User: The target is guanine deaminase from Streptococcus.

Target sequence: MDNEYMQKAIEEAYEGIKKGDGGPFGAVVVKDGKIIASGHNMVLAHHDPTAHGEVTAIRAACQMLSTYDLSGTSLFTTGEPCPMCLAACLWANIDKVYYGCTIADNAMIGFRDQRFDELMGGRKNLPEDYLVQLGHDDCLKLFKDYQNMQHNLY

Starting minibinder sequence: SRRAELEAEIERLVARMKEVKRQFDEEDEKADDLQARYRAVEDKGSPEAQALLRQIIEVYQKEQRLQYEKMELFHRALQAKRARDQ

A model of the two together, with the target as the first chain:
């Protein structure tokens, strides 16, 4: 059964693609068992190539708490963070990151994050338990639904 | 009529989406080829390897631009379809 926080991240992703804000990516920040912020990909809506779901959620959490330090939090995201978003999590002092779809899975919906990850040398020195997969099947369904929305136009 | 105008707009947007997808797939193949050639170069510091990396970055940037263009066209087509079906 999928974690309730990941379900909220998935709901954010669906809202984003419904509105046309960006790709099918959502994230939530959790502190003390509560979601304190959420976000989804806003690249199209904000004309901001850095407005990934994780960055948007981190920014919202920092505003909510009036700080730049998200120590004691976890981030739940529908797709494995790209190199930019992973670095954002580290800059924010997020304790742990849970993701659904892998960075390789992003290719099925046209996102080539893995190419940038490889170009930058990969992520070989992260602690094993910093990035943890959770809810892959539900997040993969989100990607398939996004694909079907596109195919249904043809 | 308004319905006929929206249908024509949807058709134009879908046709452009298909062309953007074709261009994306073309660049995607170029990226795979350039990556394979780069992996085959023994000296990653050589002028050959560095020239390949510059081409790789250019192709990746074009791929990403095409992906976002396709997403914008998709959203516009979806909005037009919703308006048609009101």
């Amino acid at each position: 059964m999928d974690n309730e926080y990941m379900q909220k991240a998935i709901e954010e992703a669906y809202e984003g693609i419904k509105k046309g804000d960006g790709g099918p990516f959502g994230a939530v920040v959790v502190k003390d068992g509560k979601i304190i912020a959420s976000g989804h990909n806003m690249v199209l809506a904000h004309h901001d190539p850095t407005a990934h779901g994780e960055v948007t959620a981190i920014r919202a959490a920092c505003q909510m708490l009036s700080t730049y330090d998200l120590s004691g939090t976890s981030l739940f995201t529908t797709g494995e963070p790209c190199p930019m978003c992973l670095a954002a999590c580290l800059w924010a002092n997020i304790d742990k990151v849970y993701y659904g779809c892998t960075i390789a899975d992003n290719a099925m919906i046209g996102f080539r994050d893995q190419r940038f990850d490889e170009l930058m040398g990969g992520r070989k020195n992260l602690p094993e338990d910093y990035l943890v997969q959770l809810g892959h099947d539900d997040c993969l369904k989100l990607f398939k639904d996004y694909q079907n929305m596109q195919h249904n136009l043809y | 009529s308004r319905r006929a105008e929206l249908e024509a707009e949807i058709e134009r947007l879908v046709a452009r989406m298909k062309e953007v997808k074709r261009q994306f797939d073309e660049e995607d193949e170029k990226a795979d080829d350039l990556q394979a050639r780069y992996r085959a170069v023994e000296d990653k510091g050589s002028p050959e390897a560095q020239a390949l990396l510059r081409q790789i970055i250019e192709v990746y940037q074009k791929e990403q631009r095409l992906q976002y263009e396709k997403m914008e066209l998709f959203h516009r087509a979806l909005q037009a379809k919703r308006a048609r079906d009101q």

Expert: All structures and effects on binding described here come from a prediction model, not from laboratory measurement.

User: What happens on mutating the binder's Gln35 to Met?

Expert: Predicted binding is greatly reduced, so the starting design remains the current lead. Gln35, on helix 1, only grazes the target's Arg115 and Glu118, whereas Met rests against Glu118 and Leu119. These contacts do not explain so large a drop.

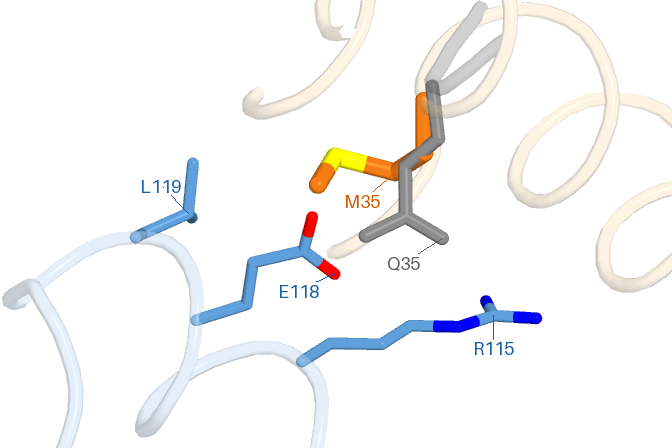
Gln35 to Met, with the old side chain in gray, the new one in orange, and target residues Arg115, Glu118 and Leu119 in blue. In every panel, a dashed line is a polar contact in that particular model; the description keeps to bonds found in a majority of the models.

User: What about Phe24 to Trp, Gln35 to Phe and Ile57 to Trp?

Expert: This mutant scores far below the current lead. Originally, Phe24 on helix 1 lies against the target's Gly110 and Arg112, and Ile57 on helix 2 just reaches target Leu119. The mutant cannot be placed reliably, so its contacts are unknown. Three larger side chains may crowd the interface, but none can be blamed individually.

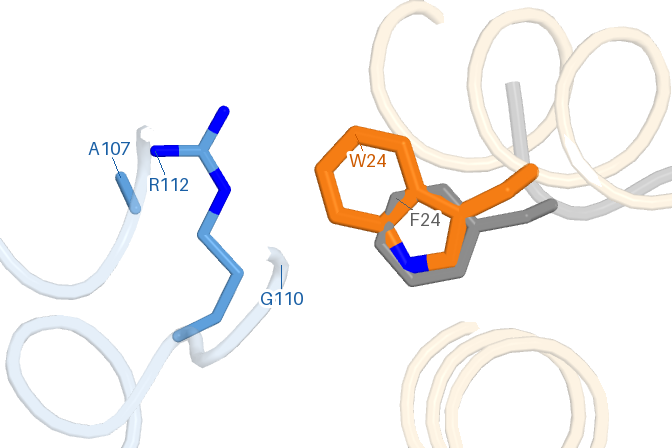
Phe24 to Trp, with target residues Ala107, Gly110 and Arg112.

User: And Gln35 to Met together with His75 to Tyr?

Expert: Predicted binding is essentially unchanged, and the current lead stays. Met35 again meets the target's Glu118 and Leu119. On helix 2, His75 touches only target Gly20, while Tyr also reaches Ile17 and Leu44 and hydrogen-bonds to the backbone of Gly22. Since Met35 alone is very costly, Tyr75 appears to compensate, probably by combining a larger nonpolar surface with a polar tip.

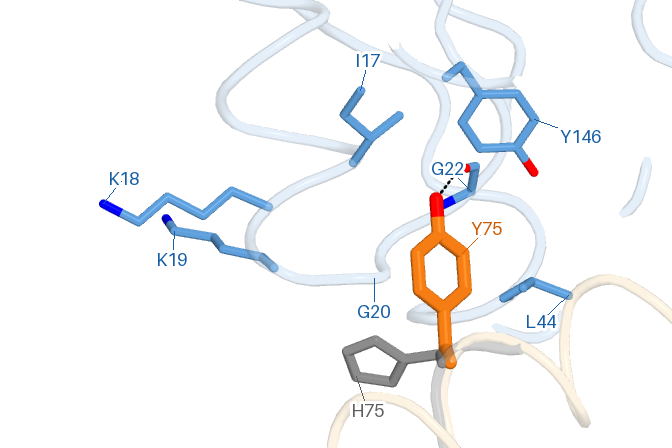
His75 to Tyr, with target residues including Ile17, Gly20, Gly22 and Leu44.

User: How do Val14 to Ala, Gln64 to Leu and Phe74 to Tyr fare?

Expert: The mutant is far inferior by the score. In the current lead, Val14 on helix 1 touches target Tyr154. On helix 2, Gln64 meets target Phe116, and Phe74 nestles among the target's Tyr146, Met149, Gln150 and Leu153. No trustworthy arrangement emerges for the mutant complex, so the cause remains open.

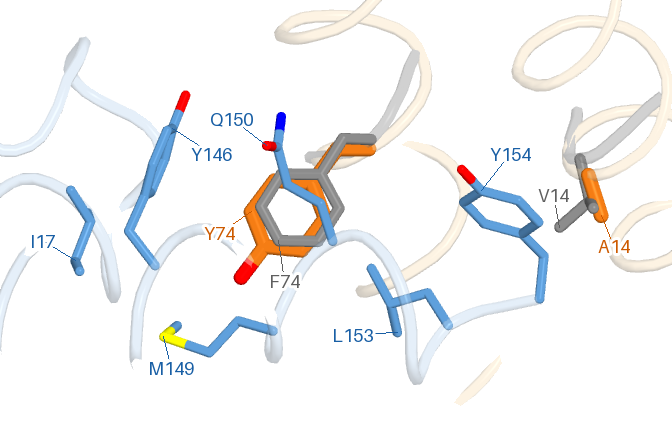
Phe74 to Tyr and Val14 to Ala, with target residues including Tyr146, Met149, Leu153 and Tyr154.

User: What follows from Asp28 to Trp with Tyr68 to Ile?

Expert: The mutant is predicted to bind more weakly. Asp28 on helix 1 forms salt bridges with the target's Arg112 and Arg115. Trp lies against target Ala107, Gly110 and Arg115, with a backbone hydrogen bond to the last, but offers no negative charge, a plausible cost beside two arginines. On helix 2, position 68 trades target Val43 for Leu44, which may also matter.

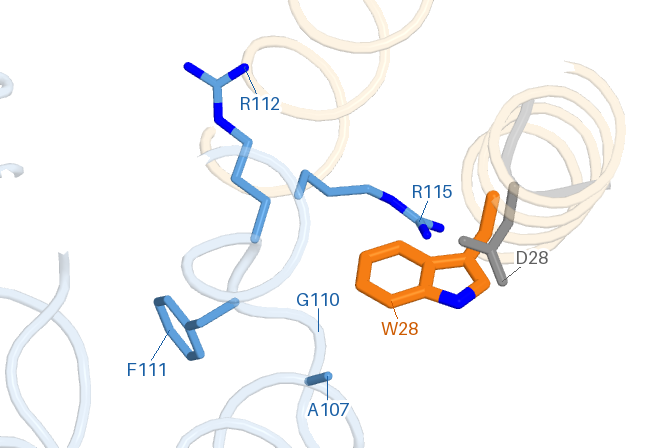
Asp28 to Trp, with target residues including Ala107, Gly110, Arg112 and Arg115.

User: How about Val14 to Met, Leu53 to Ile and Gln67 to Met?

Expert: Predicted binding is reduced. On helix 2, Gln67 touches target Gly110 and hydrogen-bonds to the backbone of Ile109, while Met contacts Phe111 instead. Binder position 14 moves from target Tyr154 to Leu153, and position 53 hardly reaches target Leu119 either way. The mutations' separate effects are unresolved.

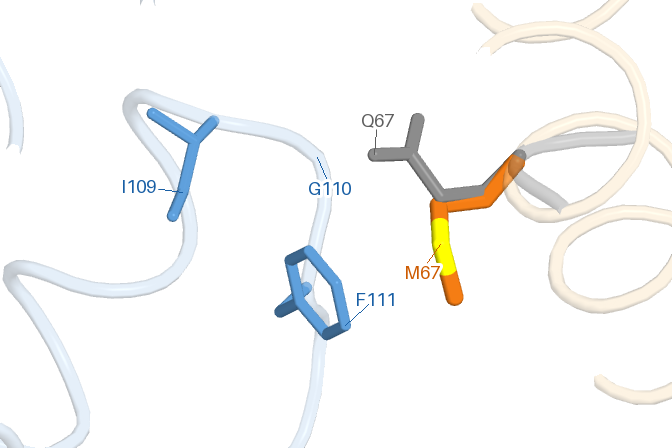
Gln67 to Met, with target residues Ile109, Gly110 and Phe111.

User: What do Gln67 to Trp and Glu72 to Ile do?

Expert: Together they score below the current lead. Trp67 covers the target's Gly110 and Phe111 and hydrogen-bonds to the backbone of Gly110 instead of Ile109. Ile72, on helix 2, turns a glancing contact with target Leu44 into a fuller one. Nothing here clearly explains the loss: added contact need not improve a design.

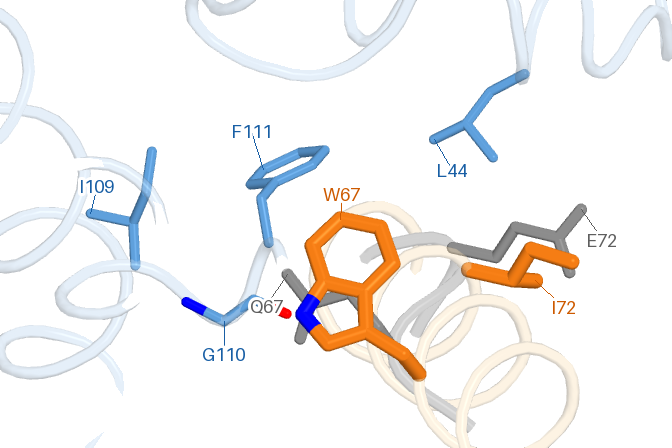
Gln67 to Trp and Glu72 to Ile, with target residues Leu44, Ile109, Gly110 and Phe111.

User: And Ala31 to Gly?

Expert: This mutant is predicted to bind more tightly and becomes the current lead. Ala31 on helix 1 presses against target Arg115, whereas Gly hydrogen-bonds to it through the backbone. The binder's Asp32 gains a salt bridge to target Arg112 as its Glu63 loses one, and its Gln35 settles against Arg115. Glycine usually destabilizes a helix, but removing the methyl group may give the arginine room to fit better.

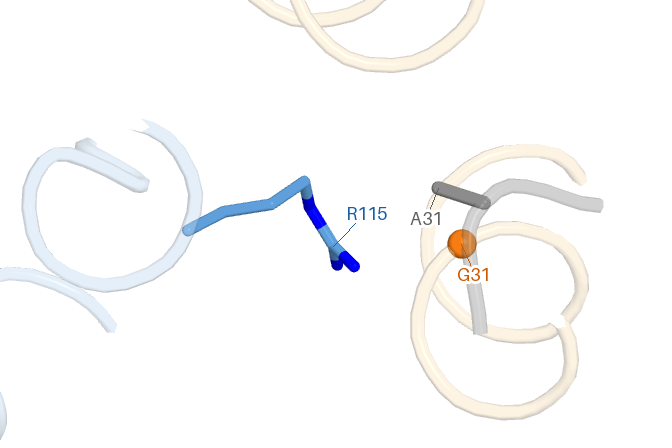
Ala31 to Gly, with target residue Arg115.

User: What about adding Gln35 to Asp, Phe74 to Tyr and His75 to Gln?

Expert: That combination is inferior by the score. In the current lead, Gln35 hydrogen-bonds to the target's Arg115 and Glu118. Asp forms a salt bridge with the arginine but sits close to the like-charged glutamate, a possible penalty. Tyr74 adds a hydrogen bond to the backbone of target Met149, and Gln75 touches target Gly20 as His does, though neither can be cleared of blame.

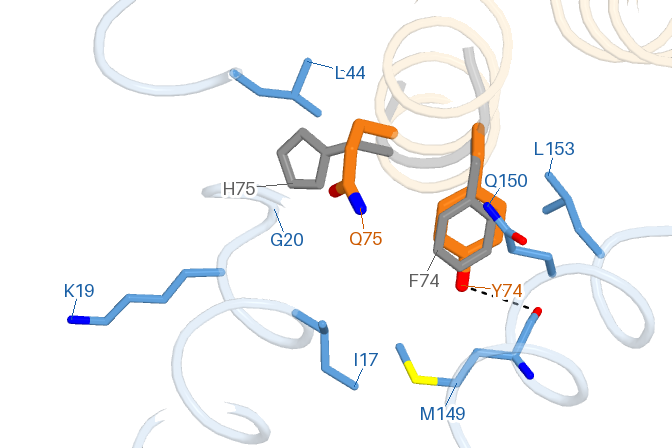
Phe74 to Tyr and His75 to Gln, with target residues including Gly20, Met149, Gln150 and Leu153.

User: How do Gln35 to Met, Tyr60 to Leu and Gln67 to Leu compare?

Expert: Predicted binding is reduced. Tyr60 on helix 2 spans the target's Arg112, Arg115 and Phe116, and Leu no longer reaches Arg112. Met35 and Leu67 give up the glutamines' hydrogen bonds, and binder Gly31 loses its bond to Arg115. A poorer fit around the arginines may be responsible.

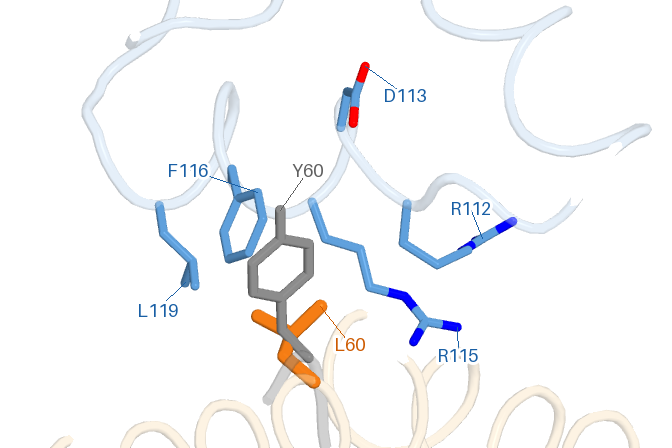
Tyr60 to Leu, with target residues including Arg112, Arg115 and Phe116.

User: What happens with Gln67 to Val and His75 to Tyr?

Expert: The mutant scores above the current lead and replaces it, keeping Gly31. Val67 stays against the target's Gly110 and Phe111 without the hydrogen bond to Ile109. Tyr75 again extends beyond target Gly20 to Ile17, Leu44 and the backbone of Gly22. Its earlier compensation for Met35 suggests that Tyr contributes, but Val's share is unknown.

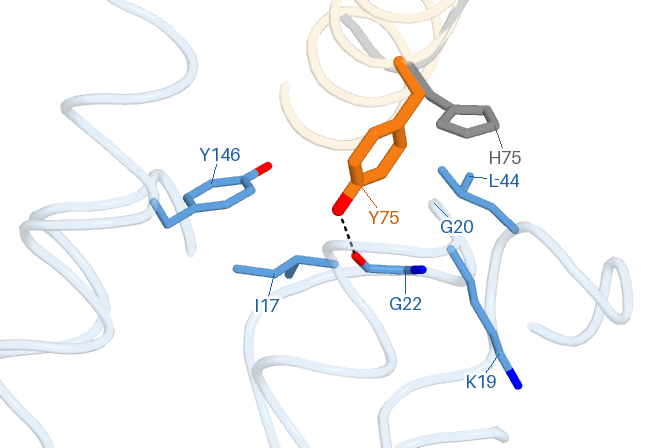
His75 to Tyr, with target residues including Ile17, Gly20, Gly22 and Leu44.

User: And Phe24 to Ile with Val67 to Leu?

Expert: This pair is predicted to bind more weakly. Leu67 touches the same target residues as Val, but Ile24 loses the ring's contact with target Gly110 and only skims Arg112. The binder's Gly31 also loses its hydrogen bond to target Arg115, and its Asp32 the salt bridge to Arg112. Phe24 may help seat helix 1, although Leu67 could contribute to the loss.

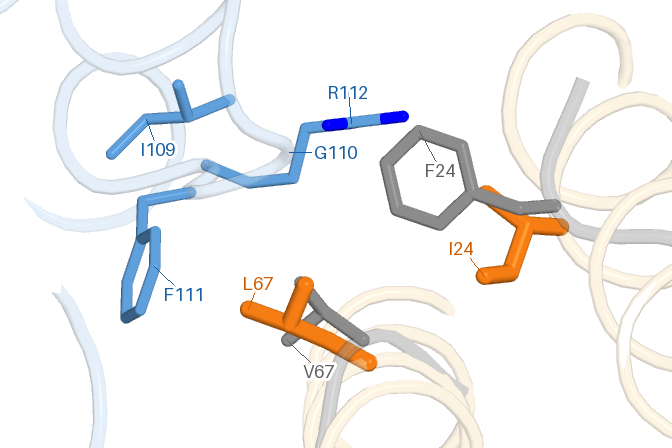
Val67 to Leu and Phe24 to Ile, with target residues Ile109, Gly110, Phe111 and Arg112.

User: What is the effect of Tyr75 to Ala and Leu78 to Lys?

Expert: Predicted binding is sharply reduced. Of the tyrosine's contacts, Ala75 retains only a faint one with target Gly20. Leu78 on helix 2 brushes the target's Met149 and Leu153, while Lys hydrogen-bonds to the target backbone at Ile17 and Lys18. Losing the ring is the likeliest cause, given the earlier results at position 75.

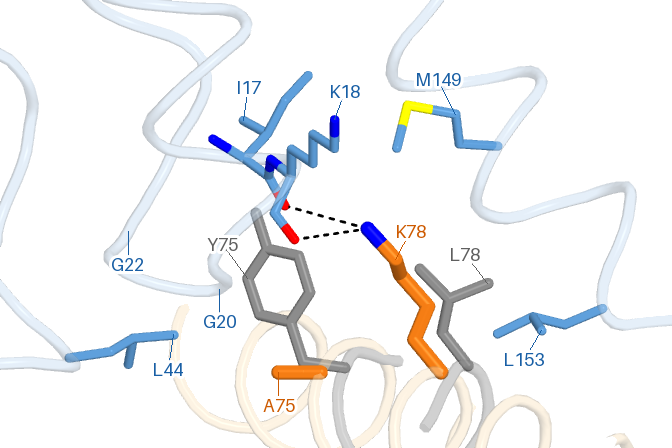
Tyr75 to Ala and Leu78 to Lys, with target residues including Ile17, Lys18, Gly20 and Leu44.

User: What about Glu63 to Lys?

Expert: It scores far below the current lead. Glu63 on helix 2 lies along target Arg112 and forms a salt bridge with Arg115. The mutant's placement is too uncertain to assign contacts, but putting a positive charge beside two arginines probably replaces attraction with repulsion.

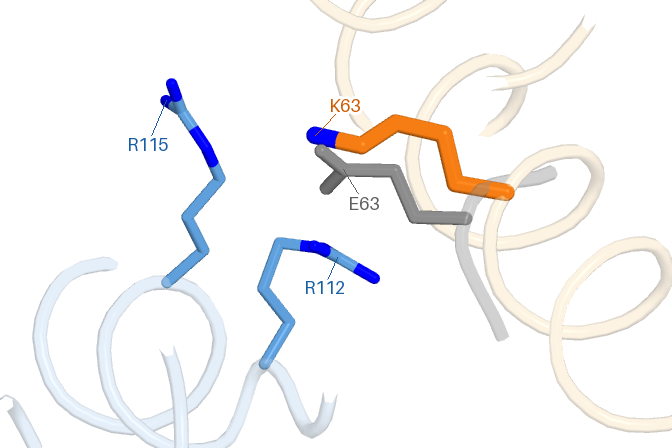
Glu63 to Lys, with target residues Arg112 and Arg115.

User: How does Gln35 to Met do alongside Glu72 to Lys?

Expert: It scores about level with the current lead, so neither mutation is kept. Met35 exchanges hydrogen bonds to the target's Arg115 and Glu118 for packing that extends to Leu119. Lys72 touches target Leu44, as Glu does. The contrast with Met35 alone suggests that its cost depends on the surrounding sequence.

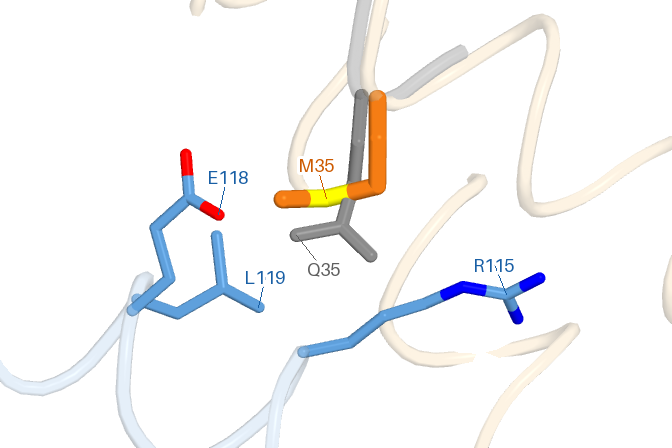
Gln35 to Met, with target residues Arg115, Glu118 and Leu119.

User: And Met17 to Trp with Phe24 to Thr?

Expert: The mutant is inferior by the score. On helix 1, position 17 shifts from target Leu153 to Tyr154. Thr24 loses target Gly110 and finds no stable partner, while the binder's Gly31 and Gln35 lose hydrogen bonds to target Arg115. This again suggests a supporting role for Phe24, without isolating it.

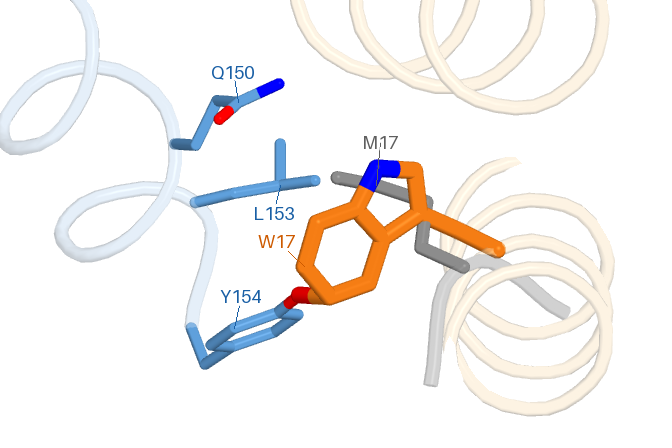
Met17 to Trp, with target residues Gln150, Leu153 and Tyr154.

User: What does Glu72 to Asp do?

Expert: Predicted binding is about unchanged, and the current lead keeps Glu. Both side chains rest against target Leu44 and carry the same charge, so the extra length seems to matter little.

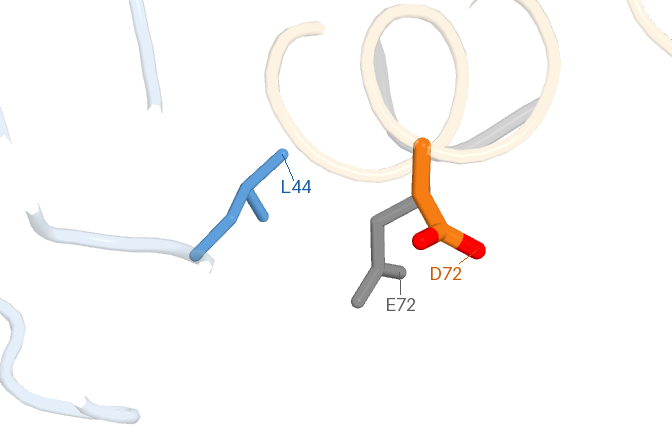
Glu72 to Asp, with target residue Leu44.

User: What about Lys18 to Asp, Ile56 to Thr and Lys70 to His in the binder?

Expert: Predicted binding is improved, making this mutant the current lead. On helix 1, Asp18 hydrogen-bonds to target Tyr154, which Lys merely leans on. On helix 2, Thr56 preserves contact with the target's Arg115 and Leu119, while His70 gives up a hydrogen bond to target Gln150. Binder Lys81 gains one to the backbone of target Asn152. Better polar pairing at the target's C-terminus may explain the gain, but no single mutation can take the credit.

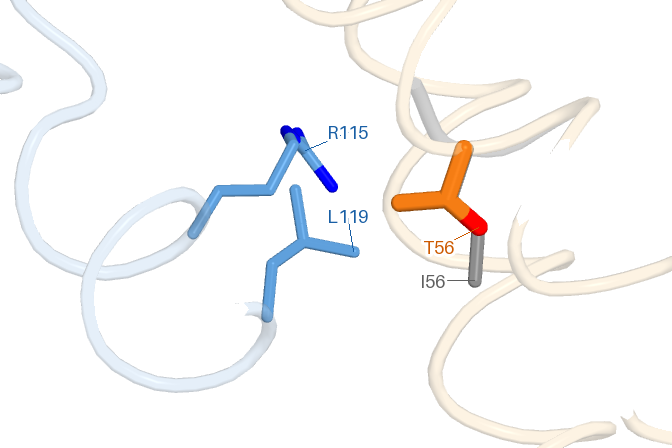
Ile56 to Thr, with target residues Arg115 and Leu119.

User: Which design is best overall?

Expert: The current lead, which scores far above the start and has a confidently predicted interface. It carries Lys18 to Asp, Ala31 to Gly, Ile56 to Thr, Gln67 to Val, Lys70 to His and His75 to Tyr.

Final sequence: SRRAELEAEIERLVARMDEVKRQFDEEDEKGDDLQARYRAVEDKGSPEAQALLRQTIEVYQKEQRLVYEHMELFYRALQAKRARDQ

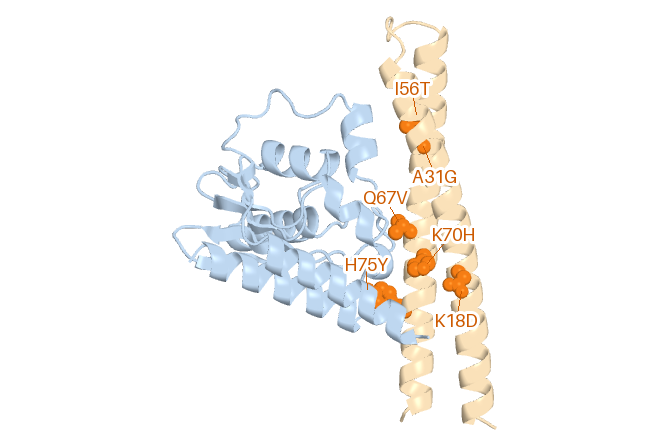
The whole final complex, with the target in pale blue, the binder in pale orange, and side chains that differ from the start as orange spheres.

User: What does this target want from a binder?

Expert: The predictions favor an acidic, uncrowded setting for the target's Arg112 and Arg115. In the binder, Asp28, Asp32 and Glu63 supply the charge, Gly31 leaves room for a backbone hydrogen bond, and Gln35 adds a neutral polar partner. The rings of Phe24 and Tyr60 pack alongside, and Arg39 pairs with target Glu118.

Elsewhere they favor nonpolar packing with well-placed hydrogen bonds. The binder's Val67, Tyr68 and Met71 gather around target Phe111, and its Tyr75 reaches the target's Ile17, Leu44 and Gly22 backbone. The binder's Val14, Met17, Phe74 and Ala77 surround target Leu153, with Asp18 bonding to target Tyr154 nearby. Binder position 72 accepts either acidic residue.

The predictions argue most clearly against a positive charge at binder position 63. Met at 35 is risky, though its cost varies with context. On the weaker evidence of combined mutations, they also disfavor removing the charge at 28, removing the rings at 24, 60 or 75, and introducing several bulky aromatics at once.